Mutants of a minibinder against a Caulobacteraceae DUF4844 domain-containing protein

The starting design was a 70-residue, three-helix minibinder that met a DUF4844 domain-containing protein from Caulobacteraceae with its first two helices and the loop after them. All structures and effects on binding described here came from computation, not experiment.

Target sequence: MESYLIDPPADVIQRLDDLLATPKFAADGVLYSGIGDQVAREAAEAIVNAAIAKVRDIIGEPTNSTTVLEIFKAGLQRLDLMDTEDRERAACHIEEIMDCIGLESSQGLLNAFVYGFDVSDLAP

Starting design: QTPSQQMFNNLFNRLEELLKLARAGKITEEEKAEYEKGLKRIRAFAAPNQTEYLALLAMYEQAWKEAMGQ

A model of the two together, with the target as the first chain:
Amino acid sequence: MESYLIDPPADVIQRLDDLLATPKFAADGVLYSGIGDQVAREAAEAIVNAAIAKVRDIIGEPTNSTTVLEIFKAGLQRLDLMDTEDRERAACHIEEIMDCIGLESSQGLLNAFVYGFDVSDLAP
Amino acid sequence: QTPSQQMFNNLFNRLEELLKLARAGKITEEEKAEYEKGLKRIRAFAAPNQTEYLALLAMYEQAWKEAMGQ
Repeated sequence: MESYLIDPPADVIQRLDDLLATPKFAADGVLYSGIGDQVAREAAEAIVNAAIAKVRDIIGEPTNSTTVLEIFKAGLQRLDLMDTEDRERAACHIEEIMDCIGLESSQGLLNAFVYGFDVSDLAP
Repeated sequence: QTPSQQMFNNLFNRLEELLKLARAGKITEEEKAEYEKGLKRIRAFAAPNQTEYLALLAMYEQAWKEAMGQ
């Protein structure tokens, strides 16, 4: 796993705050139907929001890429019982965090989460 | 082919379609954004050992620079 310091954009905090405010796992009116059960949707949203908040807490200081990927891994482990469509949407939300902070590769984490089985072991 | 392979193949097929539109001067702004998002998604998902997908990604990145006038 490659380790390097993330070089975030100057407005990274604003981008993360905007992302925190965006509903997660809601129907998008196109392909994704959303998590229908409100309690389940809010619980899943809270897991993604916790990952965003943890990244926000550290990204103002020099931050290693592997530290962020560990935050993502911990969050995704809590979503490991989702079906494929919801796992794909969770991965989309993680991609949005990556874009906010300038992280280009999950080093196989997203592939394993959506198409593998257990994110606790990311050996390719 | 596995679901992961299907996802990558679908993304690369779509990039090829969009690249043809770009080279023909028929690509919309929305379609340009779709191409760039596709590149980012492939980069985000590809594992380090999927060297053939990473090589294809590099080809579509270079072709895009050329089609957009670098």

On binder helix 1, Pro3, Ser4 and Met7 lay against target Tyr115. On helix 2, Phe45 sat among target Ala91, Glu95, Leu110, Asn111, Val114 and Tyr115, while Lys40 and Arg41 formed salt bridges to target Asp99 and Glu95. Binder Arg43 and Ala44 met the target loop around Glu104 and Ser106, and Ser4 and Gln50 hydrogen-bonded to target Asn111. All mutations below were in the binder.

The first mutant combined N49E, in the loop after helix 2, with E52G in helix 3. Neither original residue had a steady contact with the target. With these mutations, predicted binding improved over the starting design, and both were carried forward. Glu49 reached target Val119, Gly52 made no lasting contact, and binder Ala47 and Gln50 settled against target Phe117. The loop may have seated better, but neither mutation could be credited alone.

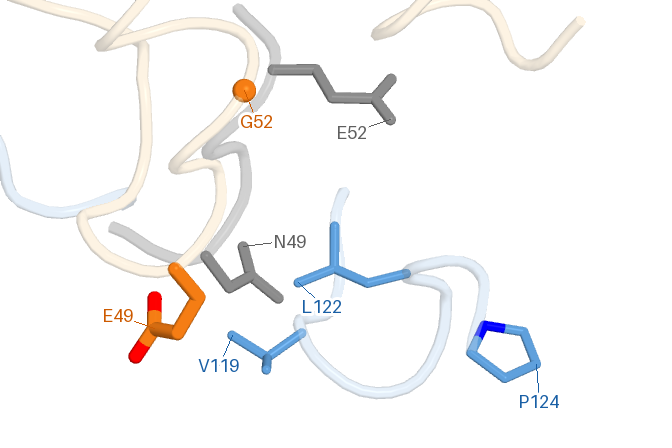
The N49E, E52G mutant near target Val119, Leu122 and Pro124, with old side chains in gray, new ones in orange and target residues in blue. Only one of the repeated predictions is pictured each time, with dashes for its possible hydrogen bonds; the text counts only contacts that most of the models share.

E49F replaced the glutamate resting on target Val119. With it included, the binder was expected to fall far short of the best design so far. Phe49 found no steady partner, binder Gln50 lost target Asn111 and Phe117, and Arg41 no longer lay against target Glu95. The ring probably unsettled the loop, despite the hydrophobic surface nearby.

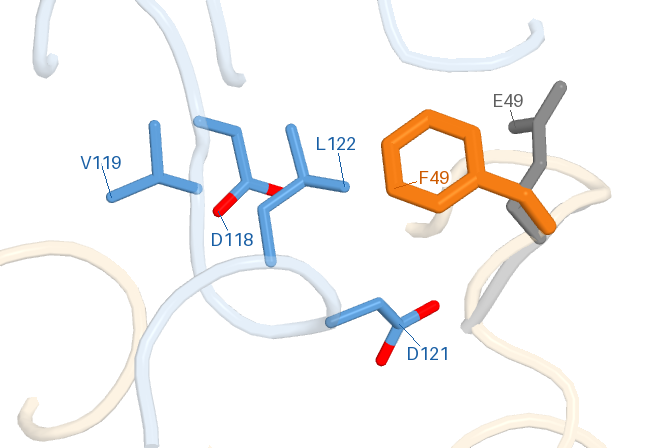
E49F with target Asp118, Val119, Asp121 and Leu122.

R43Y changed the helix 2 arginine lying against target Glu104. The computed call was far worse. The mutant could not be placed reliably on the target, so its contacts were unknown. A neutral, rigid ring was plausibly a poor substitute for a long, positive side chain beside a glutamate.

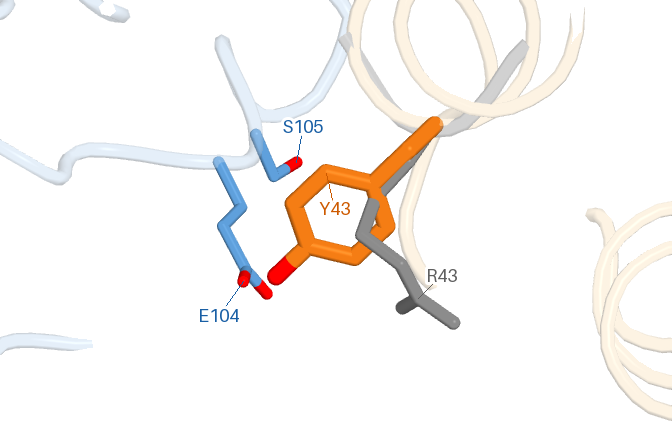
R43Y laid onto the earlier design's pose, with target Glu104 and Ser105.

A44Y enlarged a helix 2 residue that touched target Glu95 and hydrogen-bonded through its backbone to Glu104 and Ser106. This variant showed a large loss in predicted affinity. Tyr44 added contact with target Met98 and a hydrogen bond to Asp99, but the backbone bond to Glu104 disappeared. Its bulk likely disturbed the close approach of the two main chains, which the added contacts did not repay.

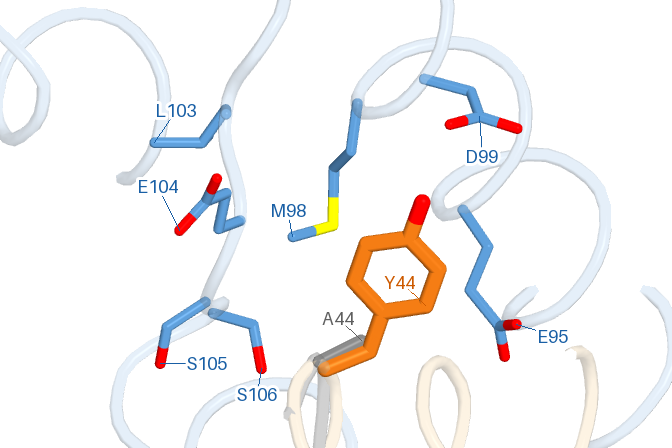
A44Y with target Glu95, Met98, Asp99 and Leu103 through Ser106.

M59E altered a helix 3 methionine that had no steady hold on the target. With it, the modelled binder held the target more firmly, and the mutation was kept. Glu59 also stayed clear of the target, so the contacts did not explain the gain.

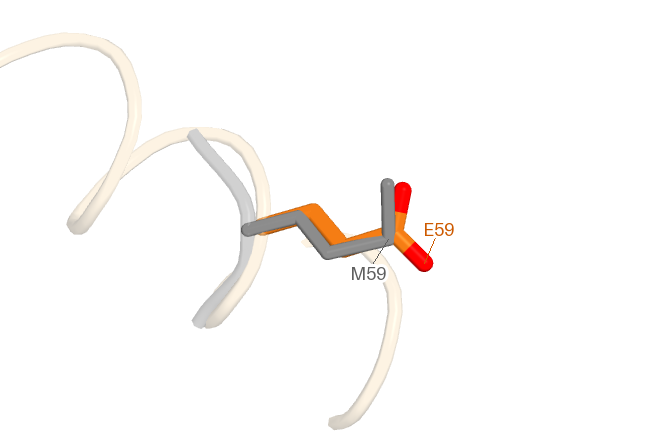
M59E, with no target residue near enough to be drawn.

Q5E and E49K came together. Gln5, in helix 1, had grazed target Ala123, and Glu49 had rested on Val119. This mutant's predicted affinity was lower than that of the best design so far. Neither new residue kept a contact, binder Ala47 and Gln50 left target Phe117, and Gln50 also left Leu122. The loop seemed to have loosened, though either mutation could have been responsible.

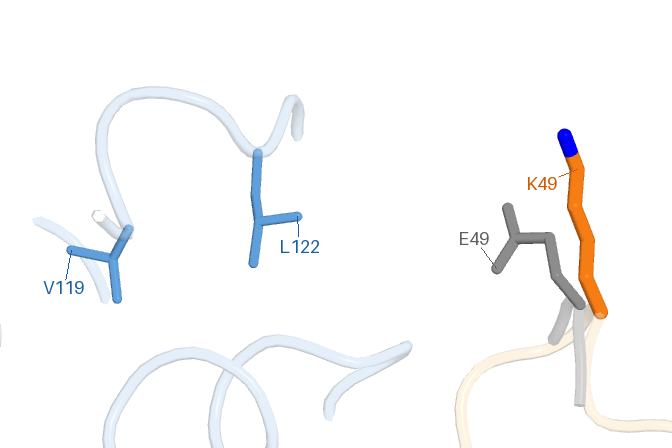
E49K with target Val119 and Leu122.

A47Y replaced the loop alanine touching target Phe117. Here computed binding improved, and the mutation joined the best design so far. Tyr47 spanned target Gly108, Asn111, Phe117 and Leu122. Binder Thr2 gained a hydrogen bond to target Asp121, and the Phe45 backbone gained one to Asn111. The ring probably filled space that alanine had left empty, outweighing the contacts that binder Glu49 lost with Val119 and Gln50 lost with Asn111 and Phe117.

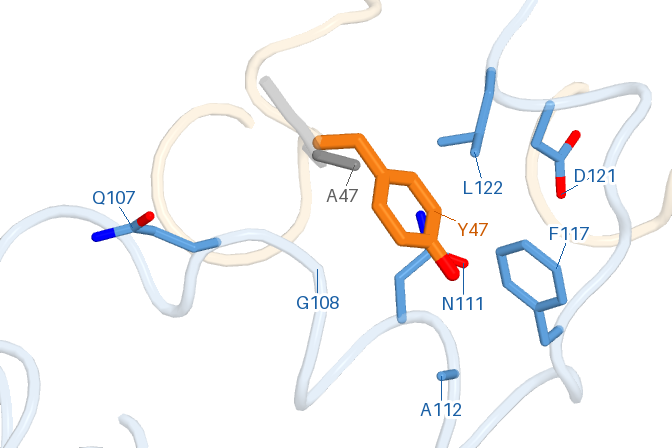
A47Y with target Gln107, Gly108, Asn111, Ala112, Phe117, Asp121 and Leu122.

S4H changed the helix 1 serine that hydrogen-bonded to target Asn111 and touched Tyr115. A binder carrying it was predicted to underperform the best design so far by a wide margin. His4 kept both interactions and reached target Phe117, while binder Tyr47 and Glu49 picked up Val119. However, binder Thr2 and Gln50 lost their hydrogen bonds to target Asp121. The larger side chain may have pushed this end of the target out of position.

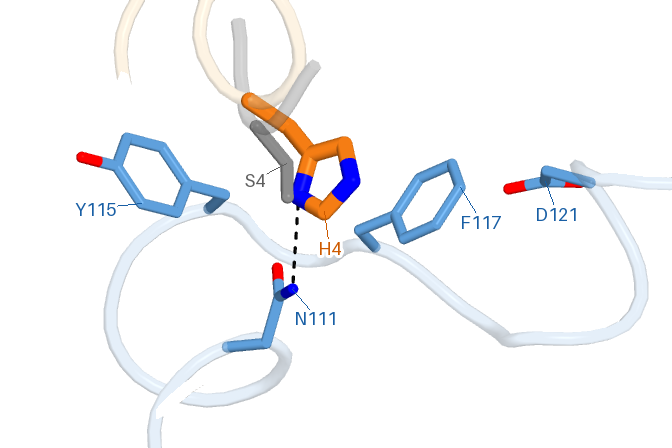
S4H with target Asn111, Tyr115, Phe117 and Asp121.

P3W replaced the helix 1 proline lying against target Tyr115. The prediction was essentially no difference, and the proline stayed. Trp3 met the same tyrosine and nothing more, so its extra surface probably went unused.

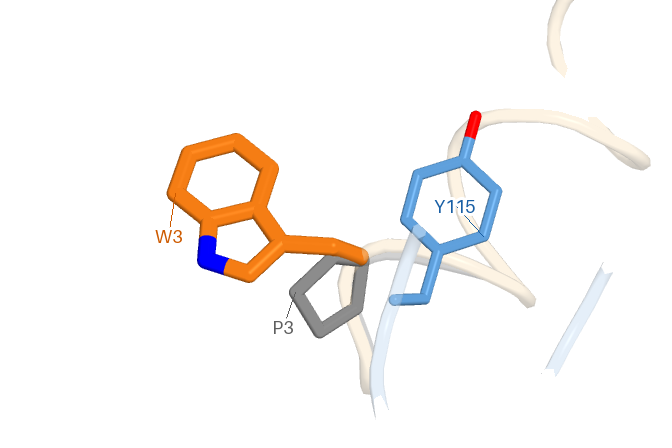
P3W with target Tyr115.

F8L trimmed a helix 1 residue that only brushed target Asn111. Against the target, this variant showed about the same computed affinity and was not adopted. Leu8 brushed Asn111 just as lightly, suggesting that the aromatic ring contributed little to the interface.

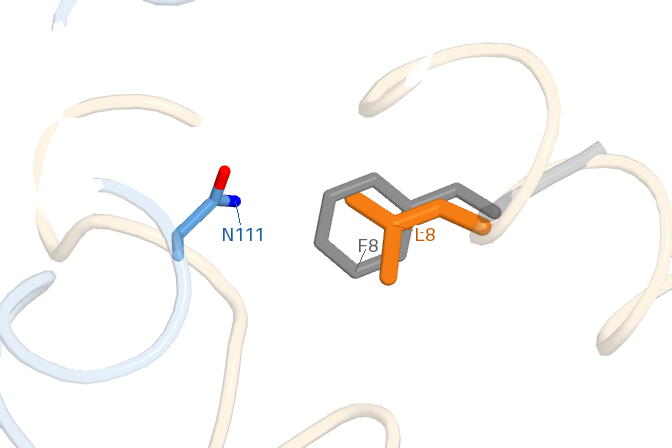
F8L with target Asn111.

T2S removed a methyl group from the threonine near the binder's N-terminus, which leaned on target Asp121 and hydrogen-bonded to it. With serine, the modelled binder held the target about as firmly, and Thr2 remained. Ser2 gave up the packing but kept the hydrogen bond, so the methyl appeared dispensable.

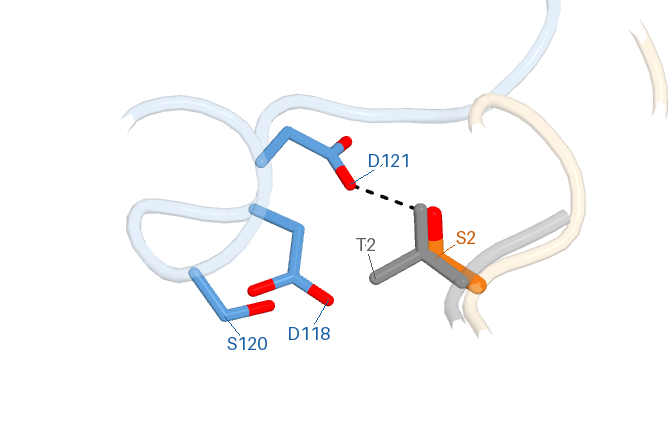
T2S with target Asp118, Ser120 and Asp121.

R43P replaced the arginine that by then both lay against target Glu104 and formed a salt bridge with it. Predicted affinity was far lower than for the best design so far, and no trustworthy binding arrangement emerged. Proline removed the charge and may also have bent helix 2 just before Ala44 and Phe45.

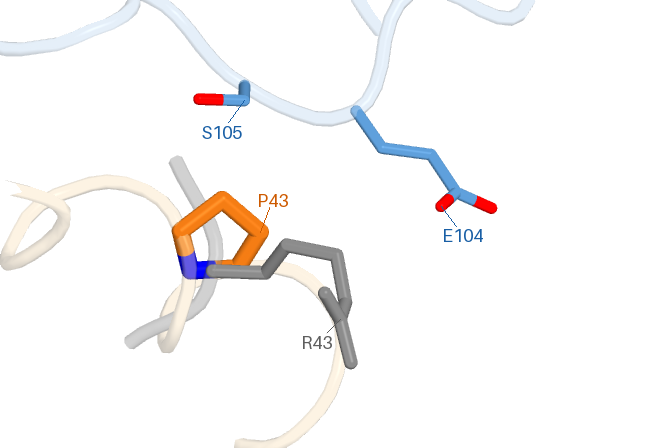
R43P laid onto the earlier design's pose, with target Glu104 and Ser105.

Y47M and E49D changed the binder loop together. Tyr47 had spanned target Gly108, Asn111, Phe117 and Leu122, while Glu49 by then only grazed Leu122. With this pair, predicted binding suffered. Met47 retained Gly108 and Asn111 but missed Phe117 and Leu122, and Asp49 had no steady partner. Binder Thr2 also lost target Asp121, and Arg41 no longer lay against Glu95. Poorer coverage at position 47 was a plausible cause, but the two mutations were not separated.

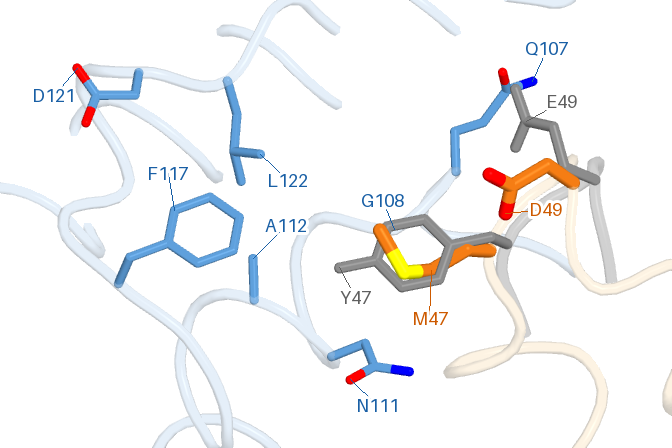
Y47M and E49D with target Gln107, Gly108, Asn111, Ala112, Phe117, Asp121 and Leu122.

Y47S, on its own, removed the ring covering that same target patch. The resulting binder was expected to underperform the best design so far. Ser47 only skimmed target Gln107 and Gly108, the Phe45 backbone lost its bond to target Asn111, and binder Thr2 moved from target Asp121 to Asp118. A hydroxyl without the ring's reach was apparently not enough.

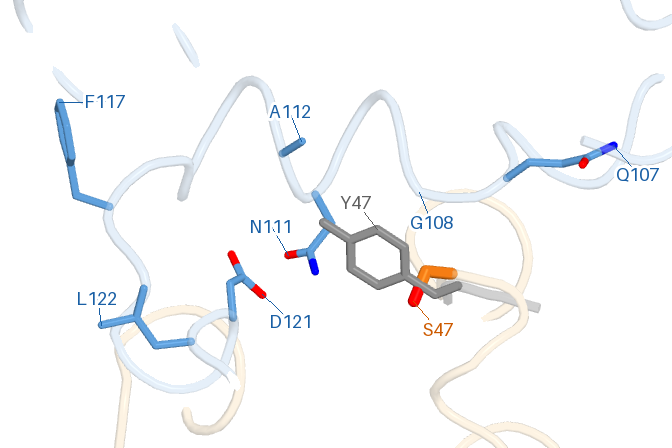
Y47S with target Gln107, Gly108, Asn111, Ala112, Phe117, Asp121 and Leu122.

R43Q was paired with A46F. Arg43 had bridged to target Glu104, and Ala46, in the loop, had lightly touched Ser105, Gln107 and Gly108. The computed verdict was much worse, and the position of the binder on the target became uncertain. The lost charge, crowding by Phe46, or both could have been the cause.

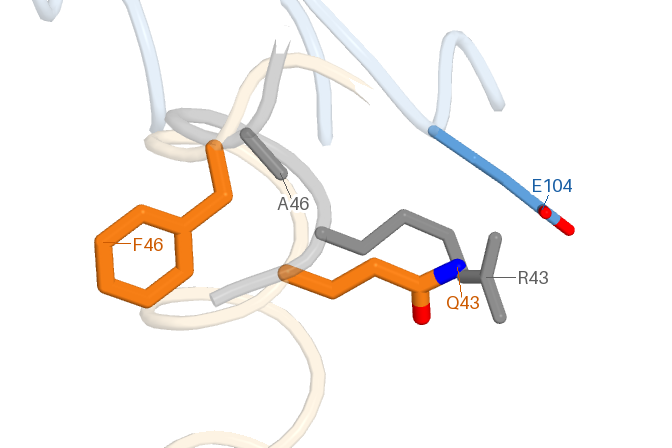
R43Q and A46F with target Glu104.

R43K and Y47L replaced both the arginine paired with target Glu104 and the tyrosine reaching Phe117 and Leu122. This variant showed a large drop in predicted affinity. Lys43 preserved the salt bridge, but Leu47 touched only target Gly108 and Asn111, and binder Thr2 no longer leaned on Asp121. Losing the ring probably contributed, although lysine may also have been an imperfect stand-in for arginine. Keeping the positive charge did not protect this combination.

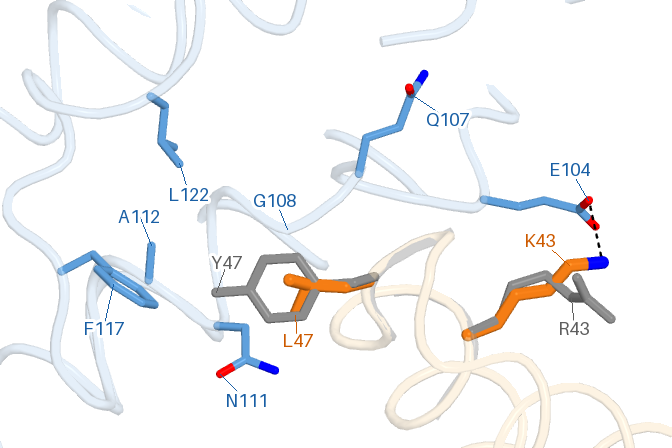
R43K and Y47L with target Glu104, Gln107, Gly108, Asn111, Ala112, Phe117 and Leu122.

The best design overall carried A47Y, N49E, E52G and M59E. It was predicted to bind far better than the starting design, with a confidently modelled interface.

Final design: QTPSQQMFNNLFNRLEELLKLARAGKITEEEKAEYEKGLKRIRAFAYPEQTGYLALLAEYEQAWKEAMGQ

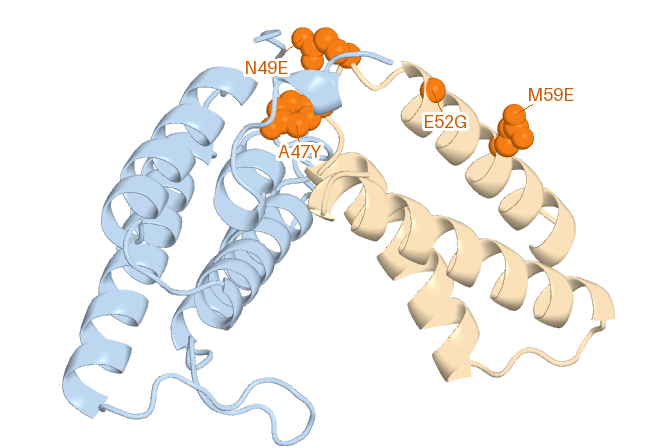
The final complex, with the target in pale blue, the binder in pale orange and the side chains that differ from the start as orange spheres.

Against this target, the predictions favored a large aromatic residue at binder position 47, reaching from target Gly108 and Asn111 to Phe117 and Leu122. They favored arginine at 43, beside target Glu104, and small residues where the chains came close: alanine at 44 for backbone bonding to Glu104 and Ser106, and serine at 4 for a hydrogen bond to Asn111. Phe45 in its largely hydrophobic pocket, Met7 on target Tyr115, Arg41 paired with Glu95 and Pro48 on Gln107 also carried the interface, though none was varied.

The modelled interface tolerated serine at binder position 2, tryptophan at 3 and leucine at 8. Glutamate was preferred at 59, for unclear reasons, and at 49, where only the comparison with phenylalanine was isolated. The predictions argued against tyrosine or proline at 43, smaller side chains at 47, and rings at 4, 44 or 49, even where a ring added contacts.